Interviewer: The target is YtrA, an HTH-type transcriptional repressor from Caproiciproducens sp. NJN-50: MDIIIRSSGGPIYEQIVTQVRQAVLRGELKAGDPLPSMRALASDLRVSVITTKRAYEELEREGIVESMVGRGSFITGRDPGHLRDEGLRQVRAAAENAVDTARRYGIEETVMLEIVREIYGGMDNE

The starting nanobody, numbered sequentially, is: QVQLVESGGGLVQPGGSLRLSCAASGFTFSRSAMNWYRQVPGQGLEWVTSISYDGEIDYADSVKGRFTVSRDNPKSTVSLQMNSLKPEDTGVYYCMAFDEFDDRDDHWGQGTQVTVSS

The two are predicted to dock like this:
């Protein structure tokens, strides 16, 4: 499992959670796959066990990971389609709020689409 | 220079209360997890509780419901309220901090003694 921690990427535990979720969505991690222990991951990333514990607790809360006493942590048997559907629902809700804001200020669709393109491409594409 | 200084330890009867404090300096307190550990005589170091930079709290099962951790970012302090103390809570209590955005080093205090005895 290739997790990369960046100093500008926000709290380290969130970076871990996001990368595991993405690996599941991409099919790189599959149902039943073991994760490293919290201590092993902390050693590999050179971070506190407290950080990896918080990351694993969040992954459990999201239903991505299941921990078994004496056996460690595993990717759940849950279909990743559920995670994709939940992500789409959240994106739709955010987009609705952005469109409502744009309408209040008279910002046209073409400007909104350009903003979205800039966000996806970063500042470099403009 | 990073400094963590614990205070508030002492002798208390079983069922009593103590409030520990940890004063921090020399690092970005608002980005750091603040943690309490204890060393019981003849045993290893035991994690007690953590409070994350954003206020998320976790407790060891042995202290849950009896201990309350809190932080005051403007004052760069973390506190541990210990209620319903038991003899097995006796030990040296250490404050520990690490940066949750760029965790390279753990910083430790020198400890404060808590003794629960009749």
């Amino acid at each position: 499992m290739d997790i990369i921690i960046r100093s500008s990427g926000g709290p380290i535990y969130e970076q871990i959670v996001t990368q595991v979720r993405q690996a599941v969505l991409r099919g790189e991690l599959k149902a039943g796959d073991p994760l490293p222990s919290m201590r092993a991951l902390a050693s590999d990333l050179r971070v506190s066990v407290i950080t990896t514990k918080r990351a694993y607790e969040e992954l459990e809360r999201e239903g991505i990971v299941e921990s078994m006493v004496g056996r460690g942590s595993f990717i759940t048997g849950r279909d990743p389609g559920h995670l994709r559907d939940e992500g789409l629902r959240q994106v739709r809700a955010a987009a609705e709020n952005a469109v409502d804001t744009a309408r209040r200020y008279g910002i046209e669709e073409t400007v909104m689409l350009e903003i979205v393109r800039e966000i996806y491409g970063g500042m470099d594409n403009e | 220079q990073v400094q963590l200084v614990e205070s508030g330890g002492g002798l208390v009867q079983p069922g009593g209360s103590l409030r520990l404090s940890c004063a921090a300096s020399g690092f970005t307190f608002s980005r750091s997890a603040m943690n309490w550990y204890r060393q019981v005589p003849g045993q290893g170091l035991e994690w007690v509780t953590s409070i994350s930079y954003d206020g998320e709290i976790d407790y060891a099962d042995s202290v849950k419901g009896r201990f309350t951790v809190s932080r005051d970012n403007p004052k760069s302090t973390v506190s541990l309220q210990m209620n319903s103390l038991k003899p097995e809570d006796t030990g040296v209590y250490y404050c520990m901090a690490f940066d949750e955005f760029d965790d390279r080093d753990d910083h430790w205090g020198q400890g404060t003694q808590v003794t629960v005895s009749s």

Where do they meet?

Designer: The nanobody's CDR2 faces the target's helical residues Lys53, Arg54 and Glu57, plus nearby Pro11. CDR3 covers target residues Gly10 to Ile12 and Val47 to Ile50. Every structure and binding change here is computed, not measured.

Interviewer: In the binder, Tyr53 rests on target Pro11, and Asp54 forms a salt bridge with target Arg54. Suppose we had tryptophan in place of Tyr53 and asparagine in place of Asp54. Would binding suffer?

Designer: Yes, badly, by prediction. No reliable pose emerges. Asparagine lacks the bridge's charge, though tryptophan may share the blame.

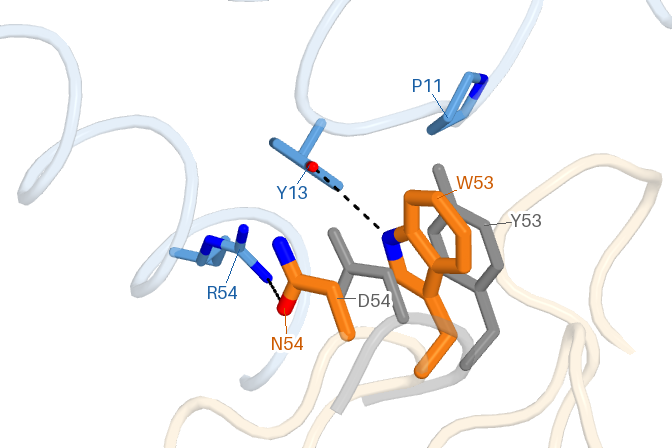
Tryptophan 53 and asparagine 54 near target Pro11 and Arg54, with old side chains gray, new ones orange and target residues blue. Here and below, any dashes link polar atoms that lie close in one sampled model; the text follows the consensus of the predictions, so the two can differ.

Interviewer: Binder Ser52 hydrogen-bonds to that same arginine. What would you expect from tyrosine in place of both Ser52 and Asp54?

Designer: Binding is predicted to be much weaker. The mutant cannot be placed confidently, perhaps because two polar partners of Arg54 disappear together.

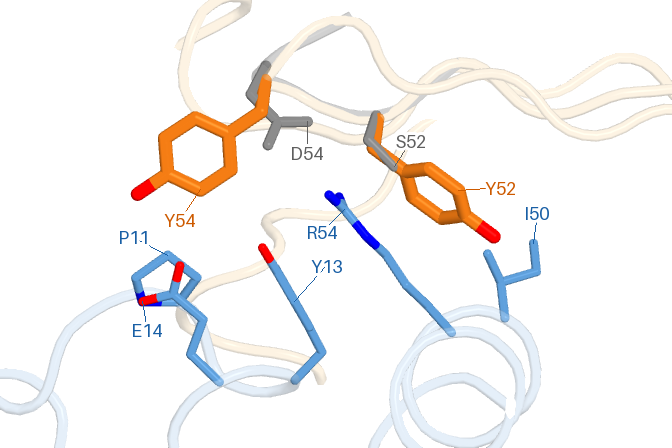
Tyrosines 52 and 54, overlaid on the earlier pose, near target Ile50 and Arg54.

Interviewer: Binder Phe101 lies against Gly10 and Pro11, while Arg104 grazes target Arg46. Does tyrosine in place of Phe101, with aspartate in place of Arg104, improve or worsen binding?

Designer: It worsens predicted binding sharply, leaving the pose uncertain. The old contacts don't explain why.

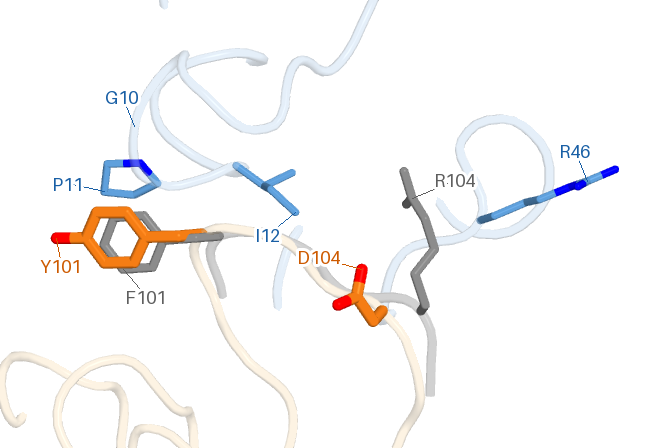
Tyrosine 101 and aspartate 104 near target Gly10, Pro11 and Arg46.

Interviewer: Binder Asp58 pairs with target Lys53 but sits near negatively charged Glu57. With asparagine in place of Asp58, and glycine in place of Tyr53 over Pro11, would this be a poorer binder?

Designer: Yes, predicted to be far poorer, with no dependable pose. Removing both a ring and a salt bridge may cost too much.

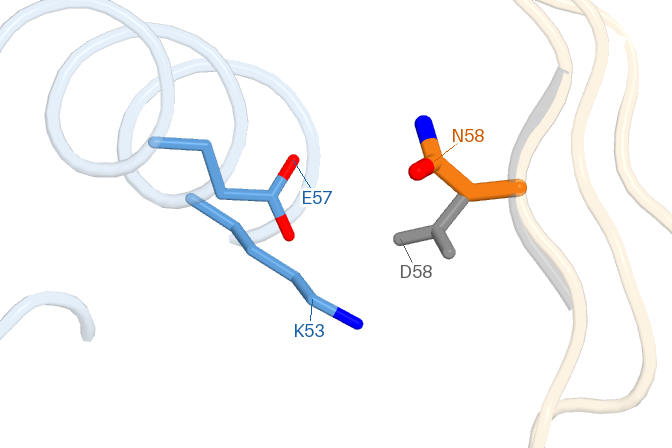
Asparagine 58, overlaid on the earlier pose, near target Lys53 and Glu57.

Interviewer: Binder Phe98 contacts Ser48 and Ile50, and Asp102 brushes Ile12. What might arginine in place of Phe98 and glutamate in place of Asp102 do?

Designer: They are expected to weaken binding greatly. The pose is again unresolved; a charge beside hydrophobic Ile50 could be unwelcome.

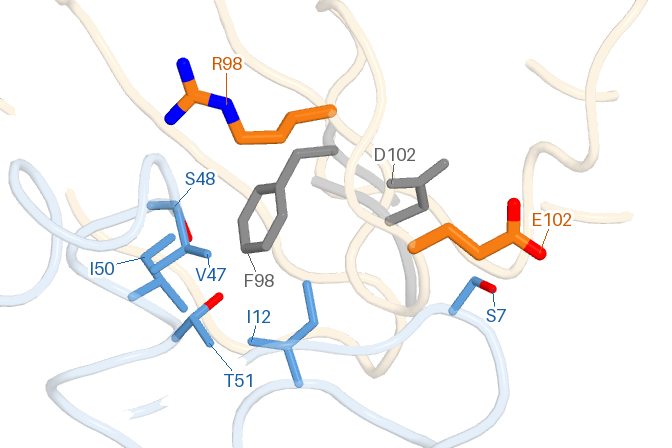
Arginine 98 and glutamate 102 near target Ile12, Ser48 and Ile50.

Interviewer: Back at the partners of target Arg54, does glutamine in place of Ser52, with tyrosine in place of Asp54, help or hurt?

Designer: It hurts considerably in the prediction, and no convincing complex forms. Losing the aspartate is a recurring suspect.

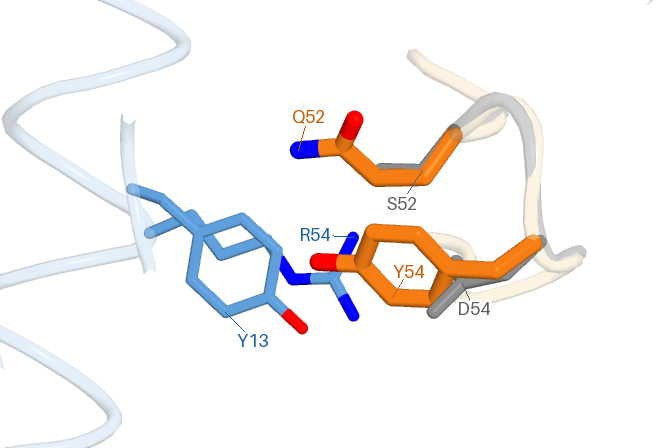
Glutamine 52 and tyrosine 54, overlaid on the earlier pose, near target Tyr13 and Arg54.

Interviewer: Suppose we had tyrosine in place of Ser52, by Arg54, and alanine in place of Phe98, by Ser48 and Ile50. Would binding be poorer?

Designer: No, the prediction is better, making this the current lead. Tyr52 packs against Arg54, while Ala98 hardly reaches the target. Binder Glu56 leaves Arg54, but Glu100 bridges to it, Trp47 meets Lys53 and Met96 meets Ile50. Trimming Phe98 may let the binder settle differently. Tyr52 is evidently acceptable here, with Asp54 retained.

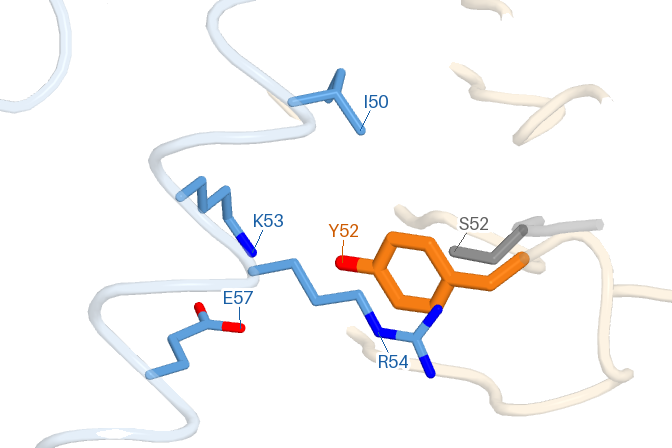
Tyrosine 52 near target Ile50, Lys53 and Arg54.

Interviewer: In that lead, Asp58 still sits by Lys53 and Glu57, and Asp103 skims Ile12, Arg46 and Val47. What do you expect from methionine in place of Asp58 and serine in place of Asp103?

Designer: Predicted binding strengthens, so both mutations join the current lead. Met58 lies against Lys53 and Glu57, plausibly trading a salt bridge for packing without repulsion. Ser103 makes only light contacts. Binder Tyr52 gains a hydrogen bond to Ile50's backbone, and Glu56 returns to Arg54.

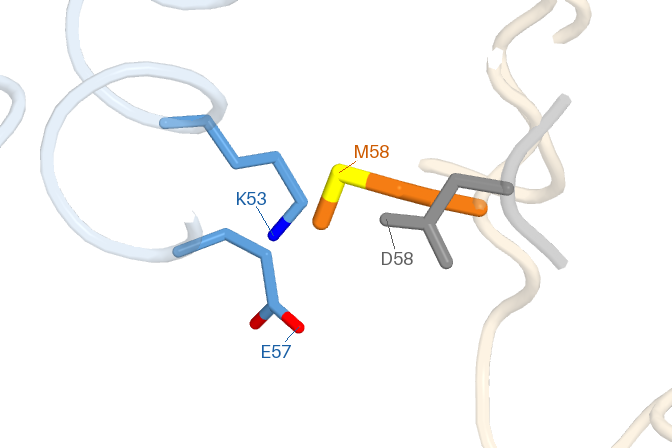
Methionine 58 near target Lys53 and Glu57.

Interviewer: Besides that bond, Tyr52 presses on Ile50 and Arg54; Ala98 scarcely meets Ser48. Does phenylalanine in place of Tyr52, with valine in place of Ala98, improve or worsen things?

Designer: It improves predicted binding and becomes the current lead. Phe52 keeps the packing without the hydrogen bond, and Val98 reaches Ser48. Binder Met96 leaves Ile50, but Ser103 now rests on Val47 and hydrogen-bonds to Ser48's backbone. Valine may help seat CDR3, though neither mutation is isolated.

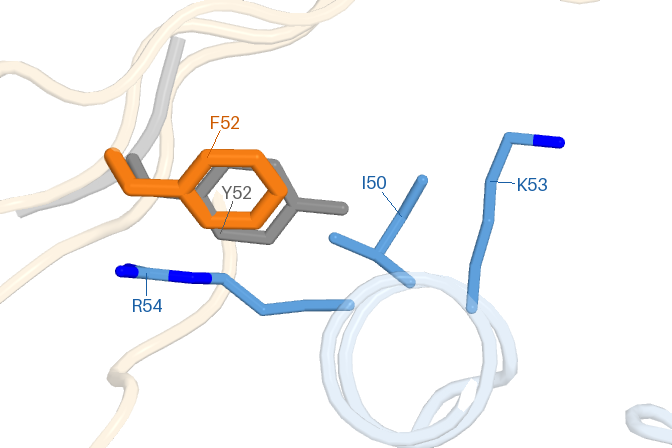
Phenylalanine 52 near target Ile50 and Arg54.

Interviewer: Binder Glu56 touches Arg54 and now bridges to Arg61; Arg104 grazes Arg46. With glycine in place of Glu56 and tyrosine in place of Arg104, would binding decline?

Designer: Yes, it is expected to, so the current lead stays. Tyr104 covers Arg46, Val47 and Ser48, but the Arg61 bridge and Ser103's bonds to Ser48 vanish. The added packing apparently cannot compensate.

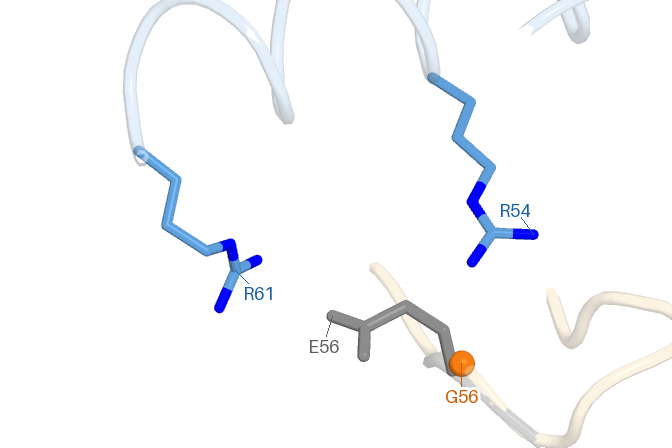
Glycine 56 near target Arg54 and Arg61.

Interviewer: Binder Val98 packs against Ser48, and Asp106 hydrogen-bonds to it. What would alanine in place of Val98 and glutamine in place of Asp106 do?

Designer: They are predicted to weaken binding. Ala98 barely reaches Ser48, and Gln106 touches it without bonding. Binder Ser103 loses its bonds to Ser48 and Thr51, suggesting an interdependent network.

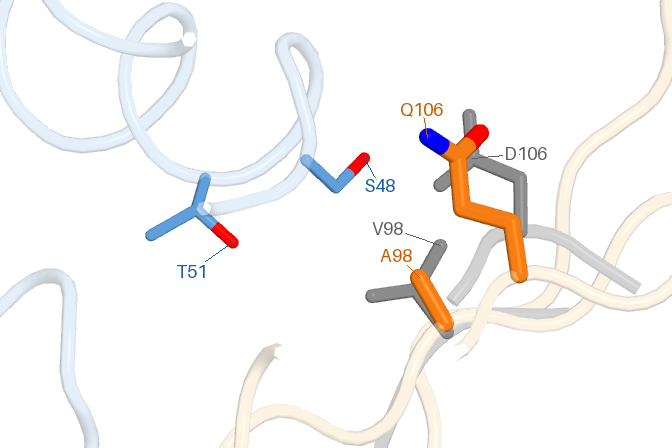
Alanine 98 and glutamine 106 near target Ser48 and Thr51.

Interviewer: Binder Phe52 covers Ile50 and Arg54, and Glu56 spans Arg54 and Arg61. Is aspartate in place of Phe52, with tryptophan in place of Glu56, better or worse?

Designer: Worse, as modelled. Asp52 bridges to Arg54 but abandons Ile50; Trp56 contacts Arg54 and Glu57 but gives up the Arg61 bridge. Binder Glu100 loses its bridge too, and Tyr53 shifts from Pro11 to Tyr13. The new charge pair seems a poor exchange.

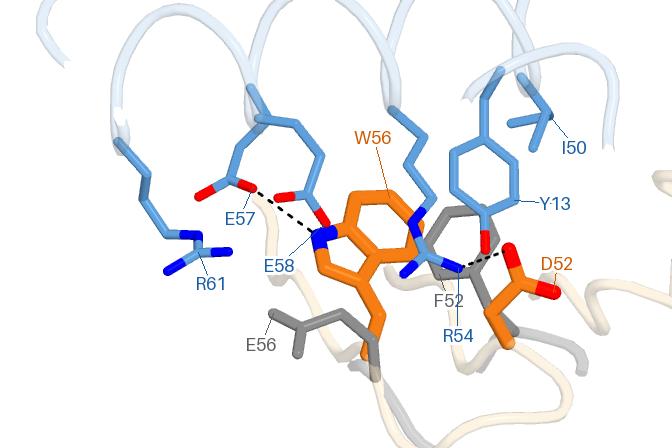
Aspartate 52 and tryptophan 56 near target Ile50, Arg54, Glu57 and Arg61.

Interviewer: Binder Asp54 bridges to Arg54, and Asp106 bonds to Ser48. Suppose we had glutamate in place of Asp54 and valine in place of Asp106. A poorer binder?

Designer: Yes, much poorer in the prediction. Glu54 keeps the bridge, but Val106 cannot offer a side-chain hydrogen bond, and Ser103 also lets go of Ser48. That may be the cause, although glutamate's extra length could matter.

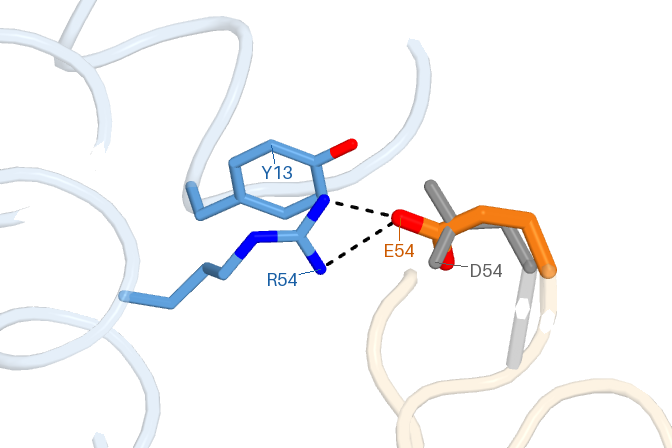
Glutamate 54 near target Tyr13 and Arg54.

Interviewer: Binder Met58 lies on Lys53 and Glu57, and Asp102 brushes Ile12. What do you expect from lysine in place of Met58 and tryptophan in place of Asp102?

Designer: Predicted binding is far weaker, with no trustworthy pose. Lysine might be repelled by target Lys53, or tryptophan might not fit.

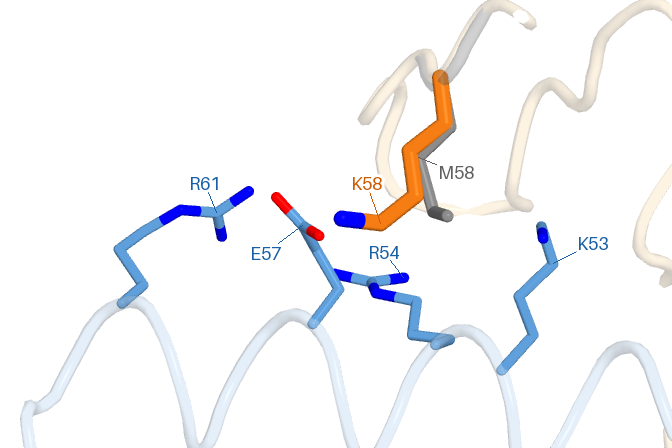
Lysine 58, overlaid on the earlier pose, near target Lys53 and Glu57.

Interviewer: Does proline in place of Asp54, Arg54's partner, with glycine in place of Asp102, beside Ile12, improve or worsen binding?

Designer: It worsens it greatly, by prediction. Pro54 makes no lasting contact, and Gly102 still only brushes Ile12. Binder Glu56 switches its bridge from Arg61 to Arg54, and Tyr53 leaves Pro11. Proline may distort CDR2 as well as removing a charge.

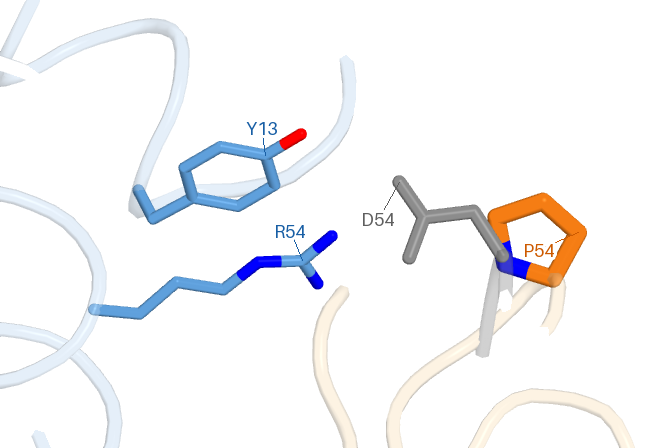
Proline 54 near target Tyr13 and Arg54.

Interviewer: Suppose we had leucine in place of Phe52, on Ile50 and Arg54, and tryptophan in place of Tyr53, on Pro11. Would binding fall?

Designer: Yes, the computed drop is large. Trp53 still meets Pro11, and Leu52 keeps Arg54 but misses Ile50. That gap may contribute, but the contacts hardly explain so large a loss.

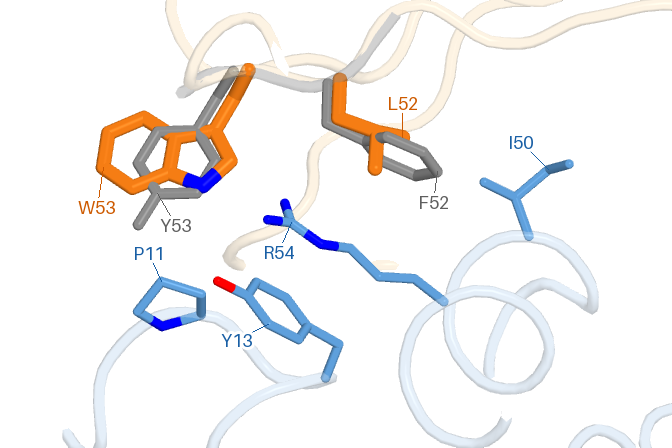
Leucine 52 and tryptophan 53 near target Pro11, Ile50 and Arg54.

Interviewer: What about serine in place of Phe52 and aspartate in place of Met58, the residues covering Ile50, Arg54, Lys53 and Glu57?

Designer: That mutant is expected to bind much more weakly. The original hydrogen bond to Arg54 and bridge to Lys53 return, along with the like charge near Glu57. These two positions together seem better served by packing.

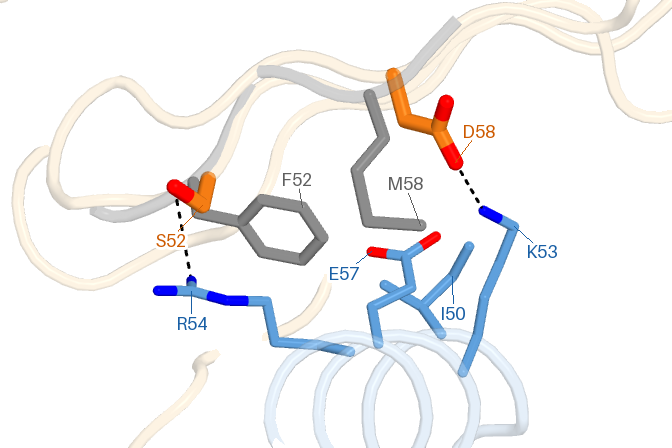
Serine 52 and aspartate 58 near target Ile50, Lys53, Arg54 and Glu57.

Interviewer: Which design is best overall?

Designer: The current lead, carrying Phe52, Met58, Val98 and Ser103. Its modelled interface is confident, and it is predicted to bind far better than the starting nanobody: QVQLVESGGGLVQPGGSLRLSCAASGFTFSRSAMNWYRQVPGQGLEWVTSIFYDGEIMYADSVKGRFTVSRDNPKSTVSLQMNSLKPEDTGVYYCMAVDEFDSRDDHWGQGTQVTVSS

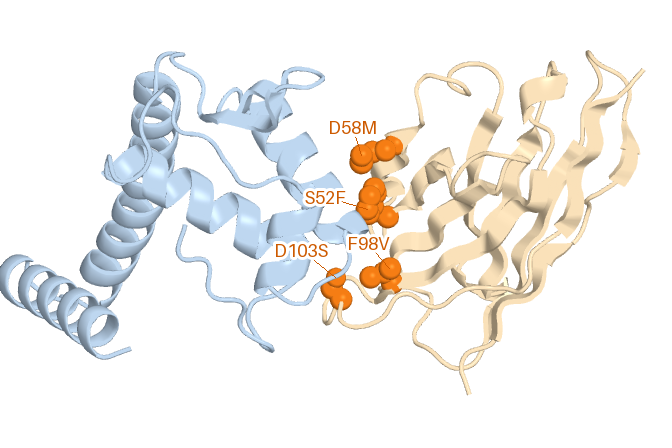
The final complex, with the target pale blue, the binder pale orange and changed side chains as orange spheres.

Interviewer: What does this target want from a binder?

Designer: The mutations came in pairs, so individual roles are inferred. The predictions favor an aromatic ring at binder position 52 over Ile50 and Arg54, methionine at 58 across Lys53 and Glu57, and acidic residues at 54, 56 and 100 facing Arg54 and Arg61. Tyr53 and Phe101 cover Pro11, Glu100's backbone bonds to Ile12, and Asn35, Tyr37 and Trp47 add packing on Ile50 and Lys53. Around target Ser48, the predictions favor compact Val98 with hydrogen-bonding Ser103 and Asp106. They argue against replacing Asp54, putting a charge at 58, losing the ring at 52, or disturbing the bonds to Ser48.